# Fitting a helical minibinder to a DUF1330 surface

A tryptophan sits in the middle of this site, where a helix meets strands and loops on a DUF1330 domain-containing protein from Hyphomicrobiales. All structures here are computer models, and every effect on binding is predicted from them rather than measured.

Target sequence: MPKAYWVVTYRSVTNPAAWEAYAKLAKPAIAEAGGRFLALTQPAKVYESGMNQRVVLVEFDNLEKAIACHDTPGYAAALKALGTGNVERDLRIVEGAA

Starting 93-residue binder: SFAALEERLEEGIAKVREAYRVAKSNGEDELKNEAKELLRKFRAARAQVRRAIRQGAGNENSEQLEIEIEFDVEDLYFVLYNLREKVARALRR

Modelled complex:
């Protein structure tokens, strides 16, 4: 089975406290769902339309687990803590190559 | 290493202090308070690293602790980057 990934790119953080509350809940929820953090960093280089903002990569054993992680009660609680309008970011779930 | 993490935290502390001074001198009270709170967090993380150094490294528990602190430091730098961007935007007004 191919690995699967969360690819998260931030555009801005207007409310750091809300983000911190989210992160405190999200990290254990992702770990419990089998996610392994591969990157939690600013980009080393930025090209074209890229933004100099945090990138998060999380690896899962397969696509089903990656999708299921987002729908757990633990992650739902993290999203509630984040609220709306407090960050701008992209979250994509993709399957890796075999 | 814990020593490299301490150096990263020292560098971050200097940058937070700069953001604090700039916010204060430009009357940006909200950003000043954000910088003050972030400084406390950086200093707490540095204290944790310094305790680990005093207690010695060399077993698997200390290696796992180092990884956990590394991620915490990345979170602190993420908040710092966004604070510095807010301060820079405020100065352009």
């Amino acid at each position: 089975m191919p690995k699967a990934y969360w690819v998260v790119t931030y555009r801005s953080v207007t409310n750091p406290a809300a983000w911190e509350a989210y992160a405190k809940l999200a990290k254990p929820a992702i770990a419990e769902a089998g996610g392994r953090f591969l990157a939690l960093t600013q980009p080393a280089k930025v090209y074209e339309s890229g933004m100099n903002q945090r990138v998060v990569l999380v690896e899962f054993d397969n696509l089903e687990k990656a999708i299921a992680c987002h729908d757990t009660p633990g992650y739902a609680a993290a999203l509630k803590a984040l609220g709306t309008g407090n960050v701008e970011r992209d979250l994509r779930i993709v399957e890796g190559a075999a | 290493s814990f020593a490299a993490l301490e150096e990263r935290l020292e560098e971050g502390i200097a940058k937070v202090r700069e953001a604090y001074r700039v916010a204060k001198s430009n009357g940006e009270d909200e950003l000043k308070n954000e910088a003050k709170e972030l400084l406390r967090k950086f200093r707490a993380a540095r204290a944790q690293v310094r305790r680990a150094i005093r207690q010695g490294a060399g077993n698997e528990n200390s290696e796992q602790l180092e990884i956990e602190i590394e991620f915490d430091v990345e979170d602190l730098y993420f908040v710092l980057y966004n604070l510095r961007e807010k301060v820079a935007r405020a100065l352009r007004r």

That tryptophan is target W19, and the binder's third helix covers it with D75, F78 and V79. On one side, the same helix reaches target K27, L40 and R54, and on the other, target V13, N52 and Q53. The binder's second helix adds a contact with target E20. All mutations are in the binder, and each candidate is compared with the parent sequence, meaning the best design so far.

## The rim around target P16

The first candidate is K86L, on the third helix, where the lysine only grazes target T14 and P16. After K86L, the binder is predicted to hold the target far more tightly than the parent sequence does. Leucine settles against both residues, although binder Y81 stops packing against target N52. A branched hydrocarbon probably suits the proline ring and threonine methyl better than a flexible, charged chain. K86L is kept.

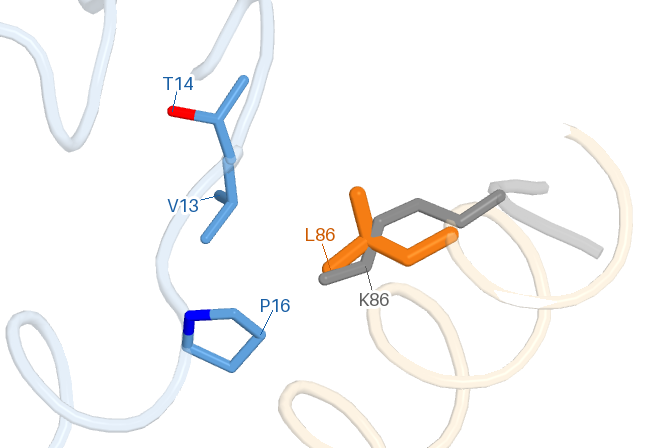
K86L beside target V13, T14 and P16, with the old side chain gray, the new one orange and target residues blue. Here and below, any dashes link polar atoms that lie close in one sampled model; a bond that most other predictions lack is treated as absent in the text.

E34D shortens a second-helix glutamate that brushes target P16. The binder bearing E34D is expected to engage the target about as tightly as the parent sequence. Aspartate makes no lasting contact, suggesting that the original touch contributes little. E34 stays.

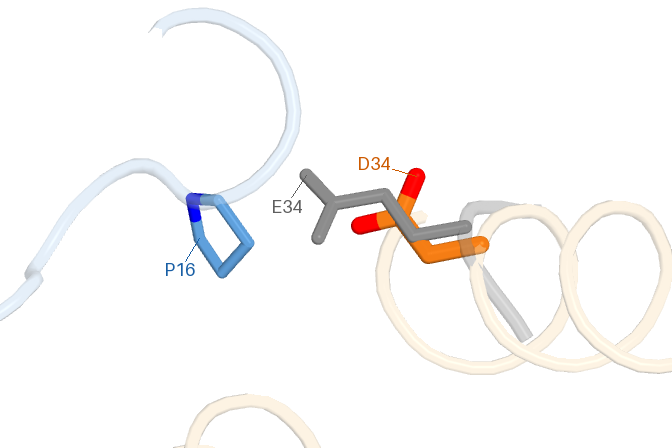
E34D near target P16.

## The third helix, from target K27 to Q53

R51E+N61Q+D75N changes the second helix at 51 and the third at 61 and 75. Binder R51 and N61 have no steady target contacts, while D75 rests on target W19 and forms salt bridges with target K27 and R54. The combination is a predicted gain for binding.

N75 still lies on target W19 and hydrogen-bonds to R54, while binder E51 and Q61 stay out of contact. Binder F71 gains packing against target K27 and F37, and binder E74 against target L40. Neutralizing position 75 may free the target lysine to lie against the phenyl ring, but no mutation can be credited separately. All three are carried forward.

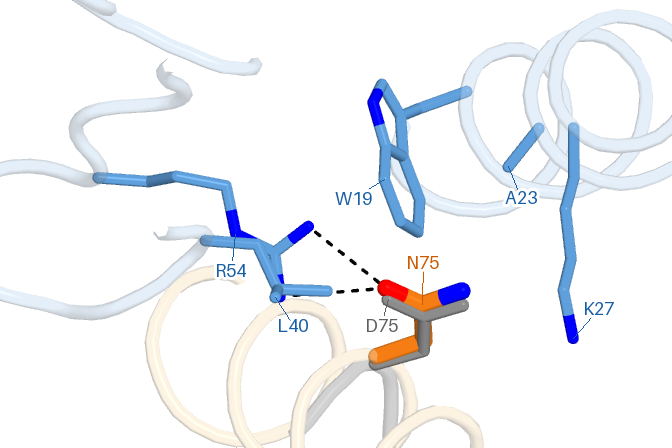
D75N among target W19, A23, K27, L40 and R54.

Y81R replaces a tyrosine that hydrogen-bonds to the backbone of target N52 and leans on target Q53. The calculations indicate that Y81R strongly disfavors complex formation relative to the parent sequence. No reliable bound arrangement emerges. Arginine can donate hydrogen bonds, but probably cannot reproduce a rigid ring holding a hydroxyl against this loop. Y81 stays.

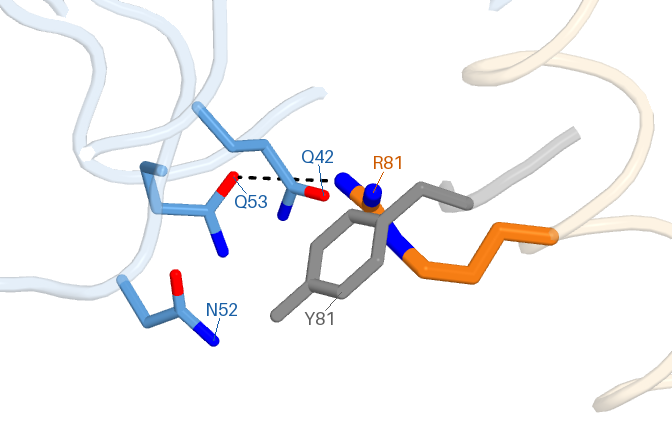
Y81R beside target Q42, N52 and Q53.

F71Q+E74D+Y81T alters that tyrosine along with binder F71, which packs against target K27, F37 and L40, and binder E74, which touches target L40 and has a backbone hydrogen bond with target R54. This candidate is predicted to associate with the target far less readily than the parent sequence, and is dropped. The model cannot place it confidently. Losing both aromatic rings and shortening the acid plausibly removes too much packing, though the effects cannot be separated.

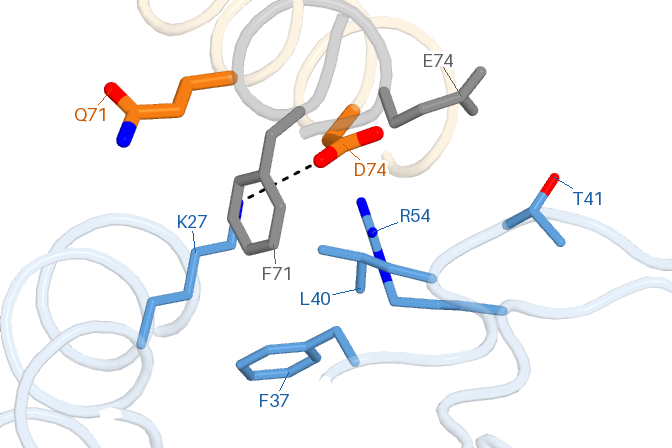
F71Q and E74D with target K27, F37, L40, T41 and R54.

N82Q lengthens an amide that sits against target V13 and hydrogen-bonds to target Q53. The computed effect is a much looser hold than the parent sequence has. Glutamine keeps the V13 contact but loses the hydrogen bond. Binder Y81 also lets go of target N52 and Q53, and binder L86 of target T14. The extra methylene seems to unsettle this whole end of the interface, so N82 stays.

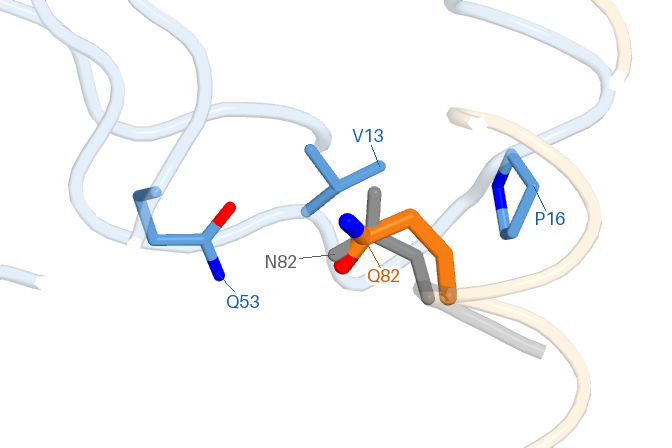
N82Q near target V13, P16 and Q53.

F71D puts a short acid in place of the ring lying on target K27, F37 and L40. After F71D, the modelled hold is far looser than that of the parent sequence, with no dependable pose. Aspartate could in principle pair with the lysine, but it likely offers little to the greasy phenylalanine and leucine. F71 stays.

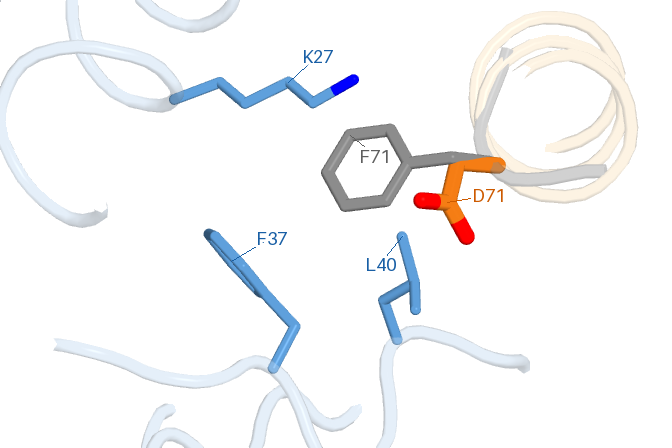
F71D laid onto the parent's pose, with target K27, F37 and L40.

N75Y+F78I+Y81R reaches the middle of the site. Binder N75 contacts target W19 and R54, binder F78 nestles among target Y10, V13, W19 and R54, and binder Y81 meets target N52 and Q53. The binder bearing these mutations is predicted to engage far less tightly than the parent sequence, and is set aside. Its placement is uncertain. Y81R is already damaging alone, so this says little about the other mutations.

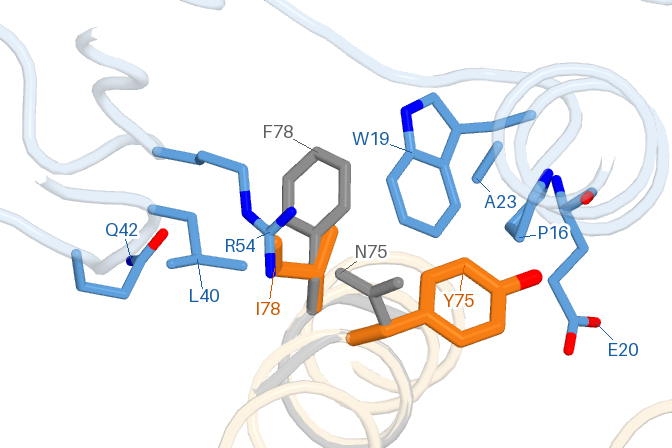
N75Y and F78I laid onto the parent's pose, with target residues including W19, L40 and R54.

## Target E20 and the neighboring central patch

K41H changes a second-helix lysine that forms a salt bridge with target E20. K41H is a computed gain for binding over the parent sequence. Histidine hydrogen-bonds to the same glutamate. Binder D72 gains a salt bridge with target K27, and binder V79 and N82 now touch target P16, while binder Y81 loses its packing on target Q53. The shorter side chain may let the helices seat more snugly. K41H joins the parent sequence.

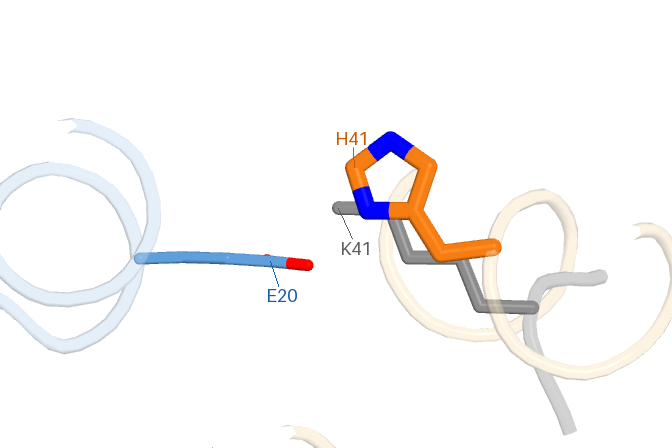
K41H opposite target E20.

F71Q+N75E+V79N runs along the third helix. Binder F71 covers target K27, F37 and L40, binder N75 meets target W19 and R54, and binder V79 touches target P16, W19 and E20. By calculation, the set strongly disfavors complex formation, and the parent sequence stands. There is no trustworthy pose to inspect. Making this face more polar probably costs hydrophobic packing, but the blame cannot be divided.

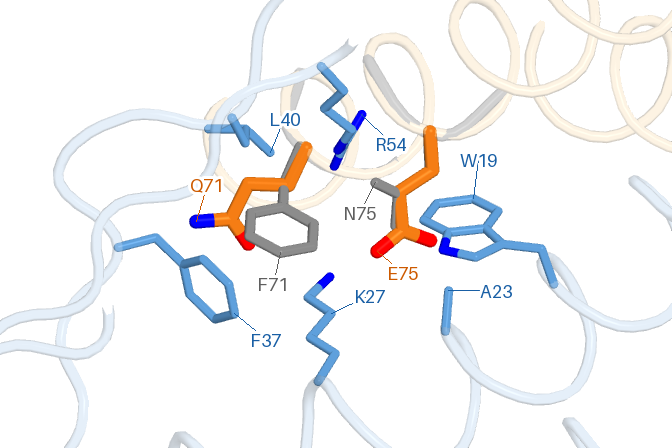
F71Q and N75E laid onto the parent's pose, with target residues including W19, K27, F37 and R54.

## Around target Q53 and R54

N82Q comes up again, now alongside H41, where the asparagine touches target V13 and P16 and hydrogen-bonds to target Q53. This candidate is expected to associate far less readily than the parent sequence. This time the model finds no convincing complex. Glutamine appears too long in either background, and N82 stays.

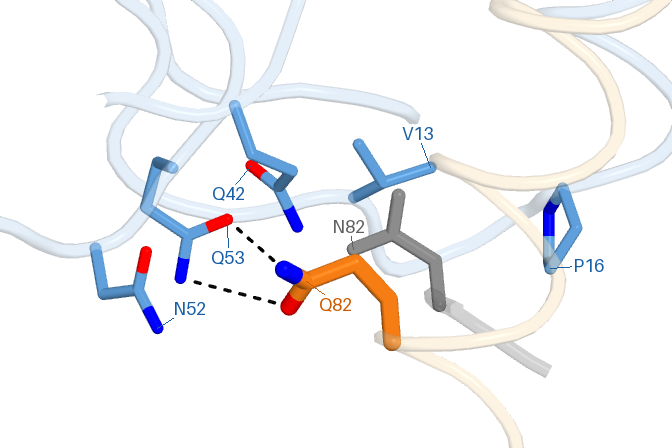
N82Q with target V13, P16, Q42, N52 and Q53.

E74V replaces the glutamate that lies along target L40 and shares a backbone hydrogen bond with target R54. The predicted effect is a far looser grip than the parent sequence has, without a reliable pose. Valine is hydrophobic, but it probably lacks the reach and polar tip that suit this spot, and it is also a poorer helix former. E74 stays.

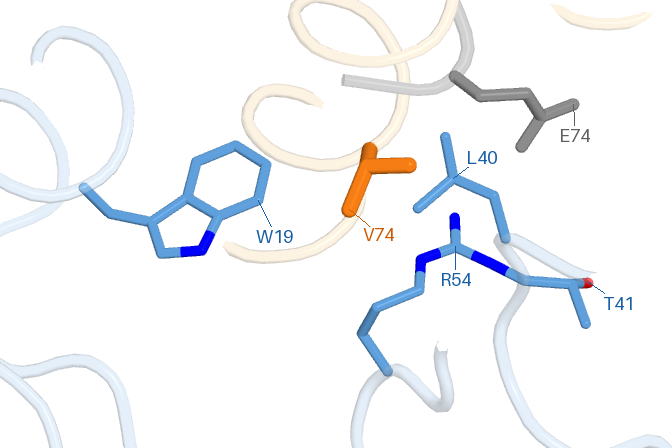
E74V beside target W19, L40, T41 and R54.

N82D puts an acid of nearly the same shape where the amide meets target V13, P16 and Q53. After N82D, the binder is predicted to hold on far more loosely than the parent sequence, so the mutation is dropped.

Locally it looks attractive: aspartate keeps those contacts and adds a salt bridge with target R54. Binder F78 also gains packing on target L40 and T41 and a backbone hydrogen bond with R54. However, binder E68 and D72 lose their salt bridges with target K27, and binder E74 leaves target L40. The new charge may shift the helix at the expense of its other end, so judge a new salt bridge by what happens across the whole interface.

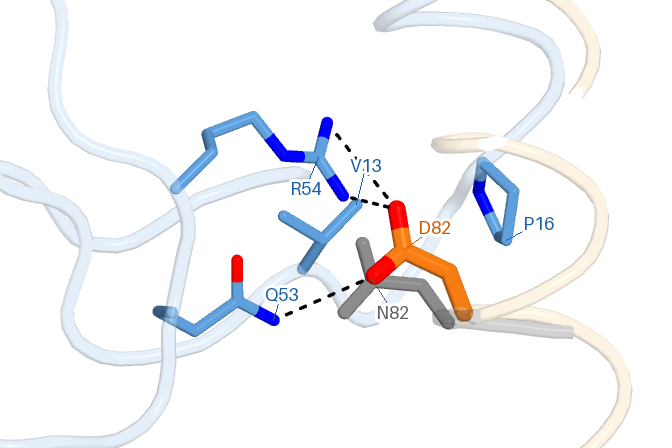
N82D with target V13, P16, Q53 and R54.

N82E changes both length and charge at the same contact with target V13, P16 and Q53. The binder bearing it is computed to engage far less tightly than the parent sequence, and cannot be placed with confidence. Together with glutamine and aspartate, this suggests the position needs to be both short and neutral. N82 is retained.

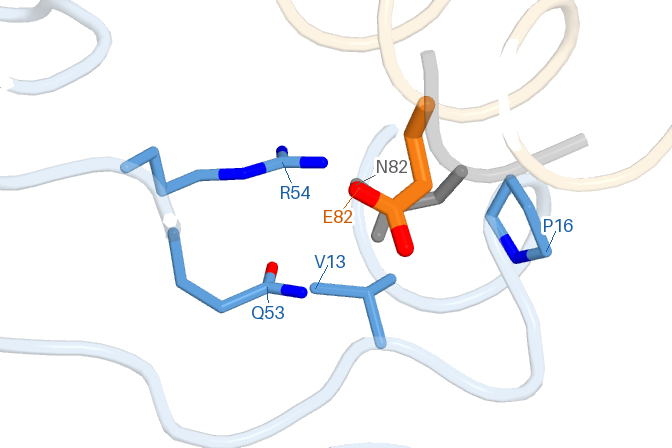
N82E with target V13, P16, Q53 and R54.

## The binder's contact face and its flanks

A35L enlarges a second-helix alanine with no persistent target contact. A35L is a predicted loss for binding against the parent sequence. Leucine makes no steady contact either, yet target P16 now meets binder L83 instead of V79 and N82. The added bulk may act indirectly by nudging the helices. A35 stays.

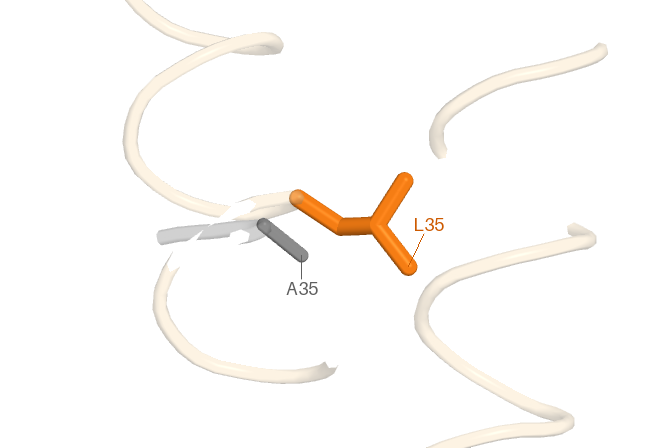
A35L, with no target residue close enough to draw.

L76H replaces a third-helix leucine that only skims target E20. The calculations indicate that it strongly disfavors complex formation compared with the parent sequence. Histidine skims E20 too, but binder D72 loses target K27, and binder V79 and N82 lose target P16. Leucine may support the binder's own packing in a way a polar residue cannot. L76 stays.

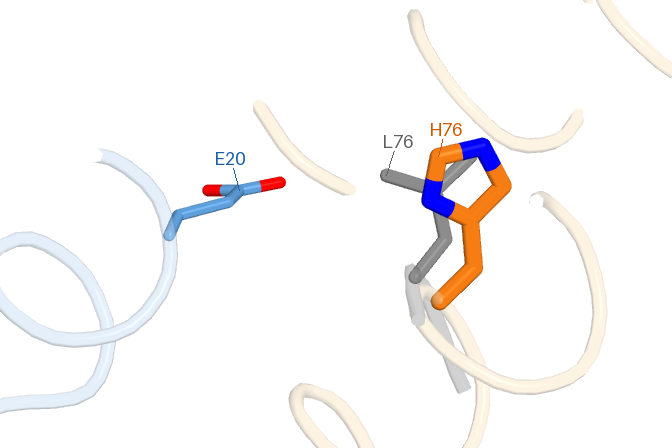
L76H near target E20.

E68D+N75Q+F78M makes three swaps on the third helix. Binder E68 forms a salt bridge with target K27, binder N75 contacts target W19 and R54, and binder F78 sits among target Y10, V13, W19 and R54. The candidate is modelled to associate far less readily than the parent sequence, and is discarded. No credible pose results. Each swap preserves broad chemical character, so length and shape probably matter, though at which position is unresolved.

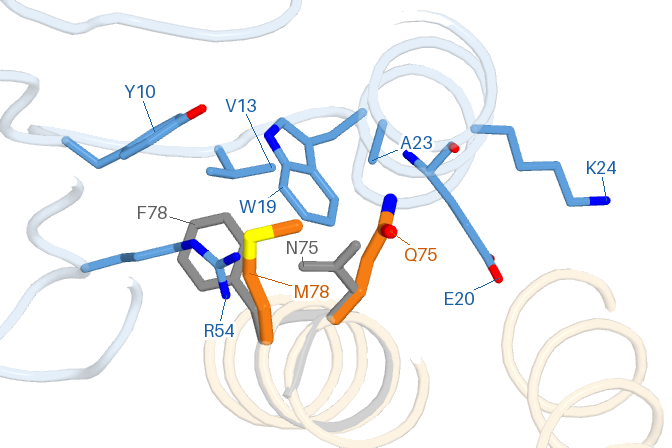
N75Q and F78M laid onto the parent's pose, with target residues including Y10, V13, W19 and R54.

In L5D+Y81R+E85K, first-helix L5 and third-helix E85 have no regular target partners, while binder Y81 now rests on target Q42 and hydrogen-bonds to the backbone of target N52. The expected effect is a much looser hold, so the parent sequence stands. The bound arrangement is uncertain. Y81R could account for this, given its earlier result, and an acid at position 5 might also disturb the fold.

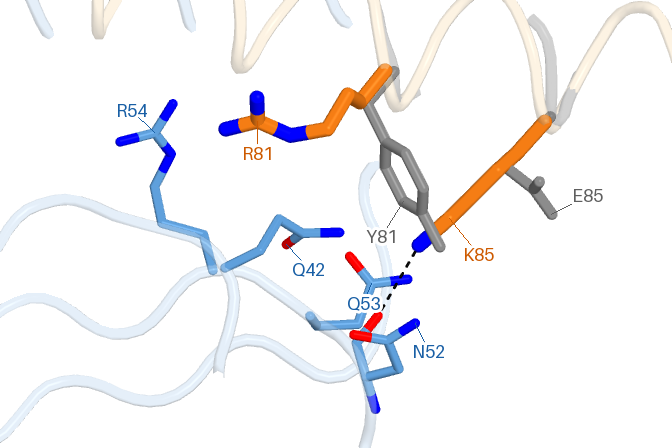
Y81R and E85K with target Q42, N52, Q53 and R54.

L76Q puts a flexible amide in place of the leucine that brushes target E20. After L76Q, the predicted hold is far looser than that of the parent sequence. Glutamine has no stable target contact, and the same links to target K27 and P16 vanish as with histidine. That supports a structural role for the leucine, which stays.

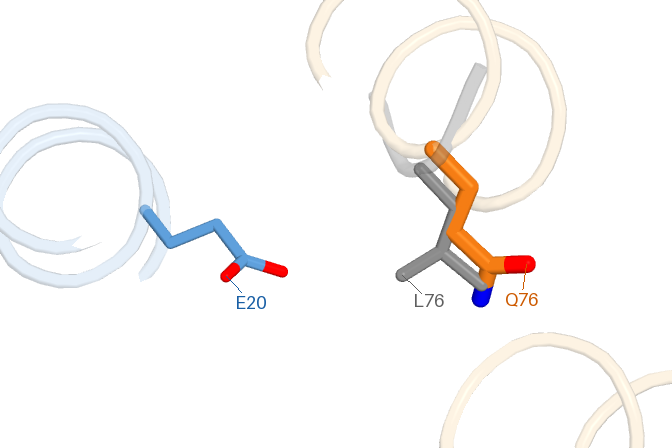
L76Q near target E20.

## The whole interface

The best design is K41H+R51E+N61Q+D75N+K86L. It is predicted to bind far better than the starting binder, and its interface is modelled with confidence.

Final sequence: SFAALEERLEEGIAKVREAYRVAKSNGEDELKNEAKELLRHFRAARAQVREAIRQGAGNEQSEQLEIEIEFDVENLYFVLYNLRELVARALRR

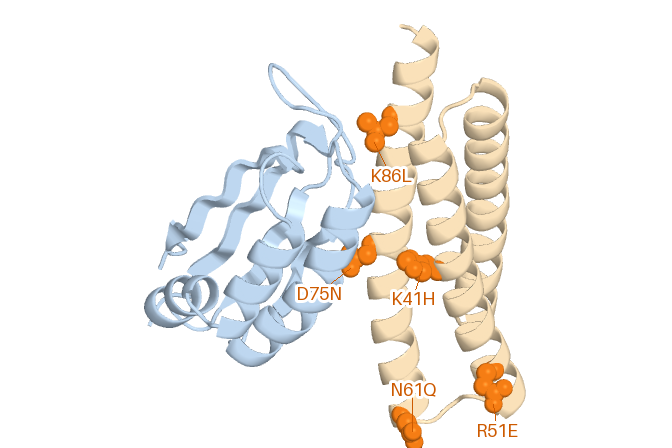
The final complex, with the target pale blue, the binder pale orange and side chains that differ from the start as orange spheres.

The predictions favor a binder whose third helix lays hydrophobic side chains along the site. Binder F71 covers target K27, F37 and L40, and binder L86 covers target T14 and P16. Between them, binder F78 and V79 sit on target W19, though both are only changed in combinations. Binder Y81 supplies a ring and a hydrogen bond at the target's N52 loop.

Among the binder's polar positions, the models prefer a short, neutral asparagine at 82 for target Q53, glutamate at 74 for target L40 and R54, and histidine over lysine at 41 for target E20. Asparagine at 75 belongs to a favorable combination, and the acids at 68 and 72 pair with target K27.

They disfavor extra length or negative charge at binder position 82, an acid at 71, valine at 74 and arginine at 81. They also favor keeping binder position 35 small and 76 hydrophobic, even though those residues hardly meet the target.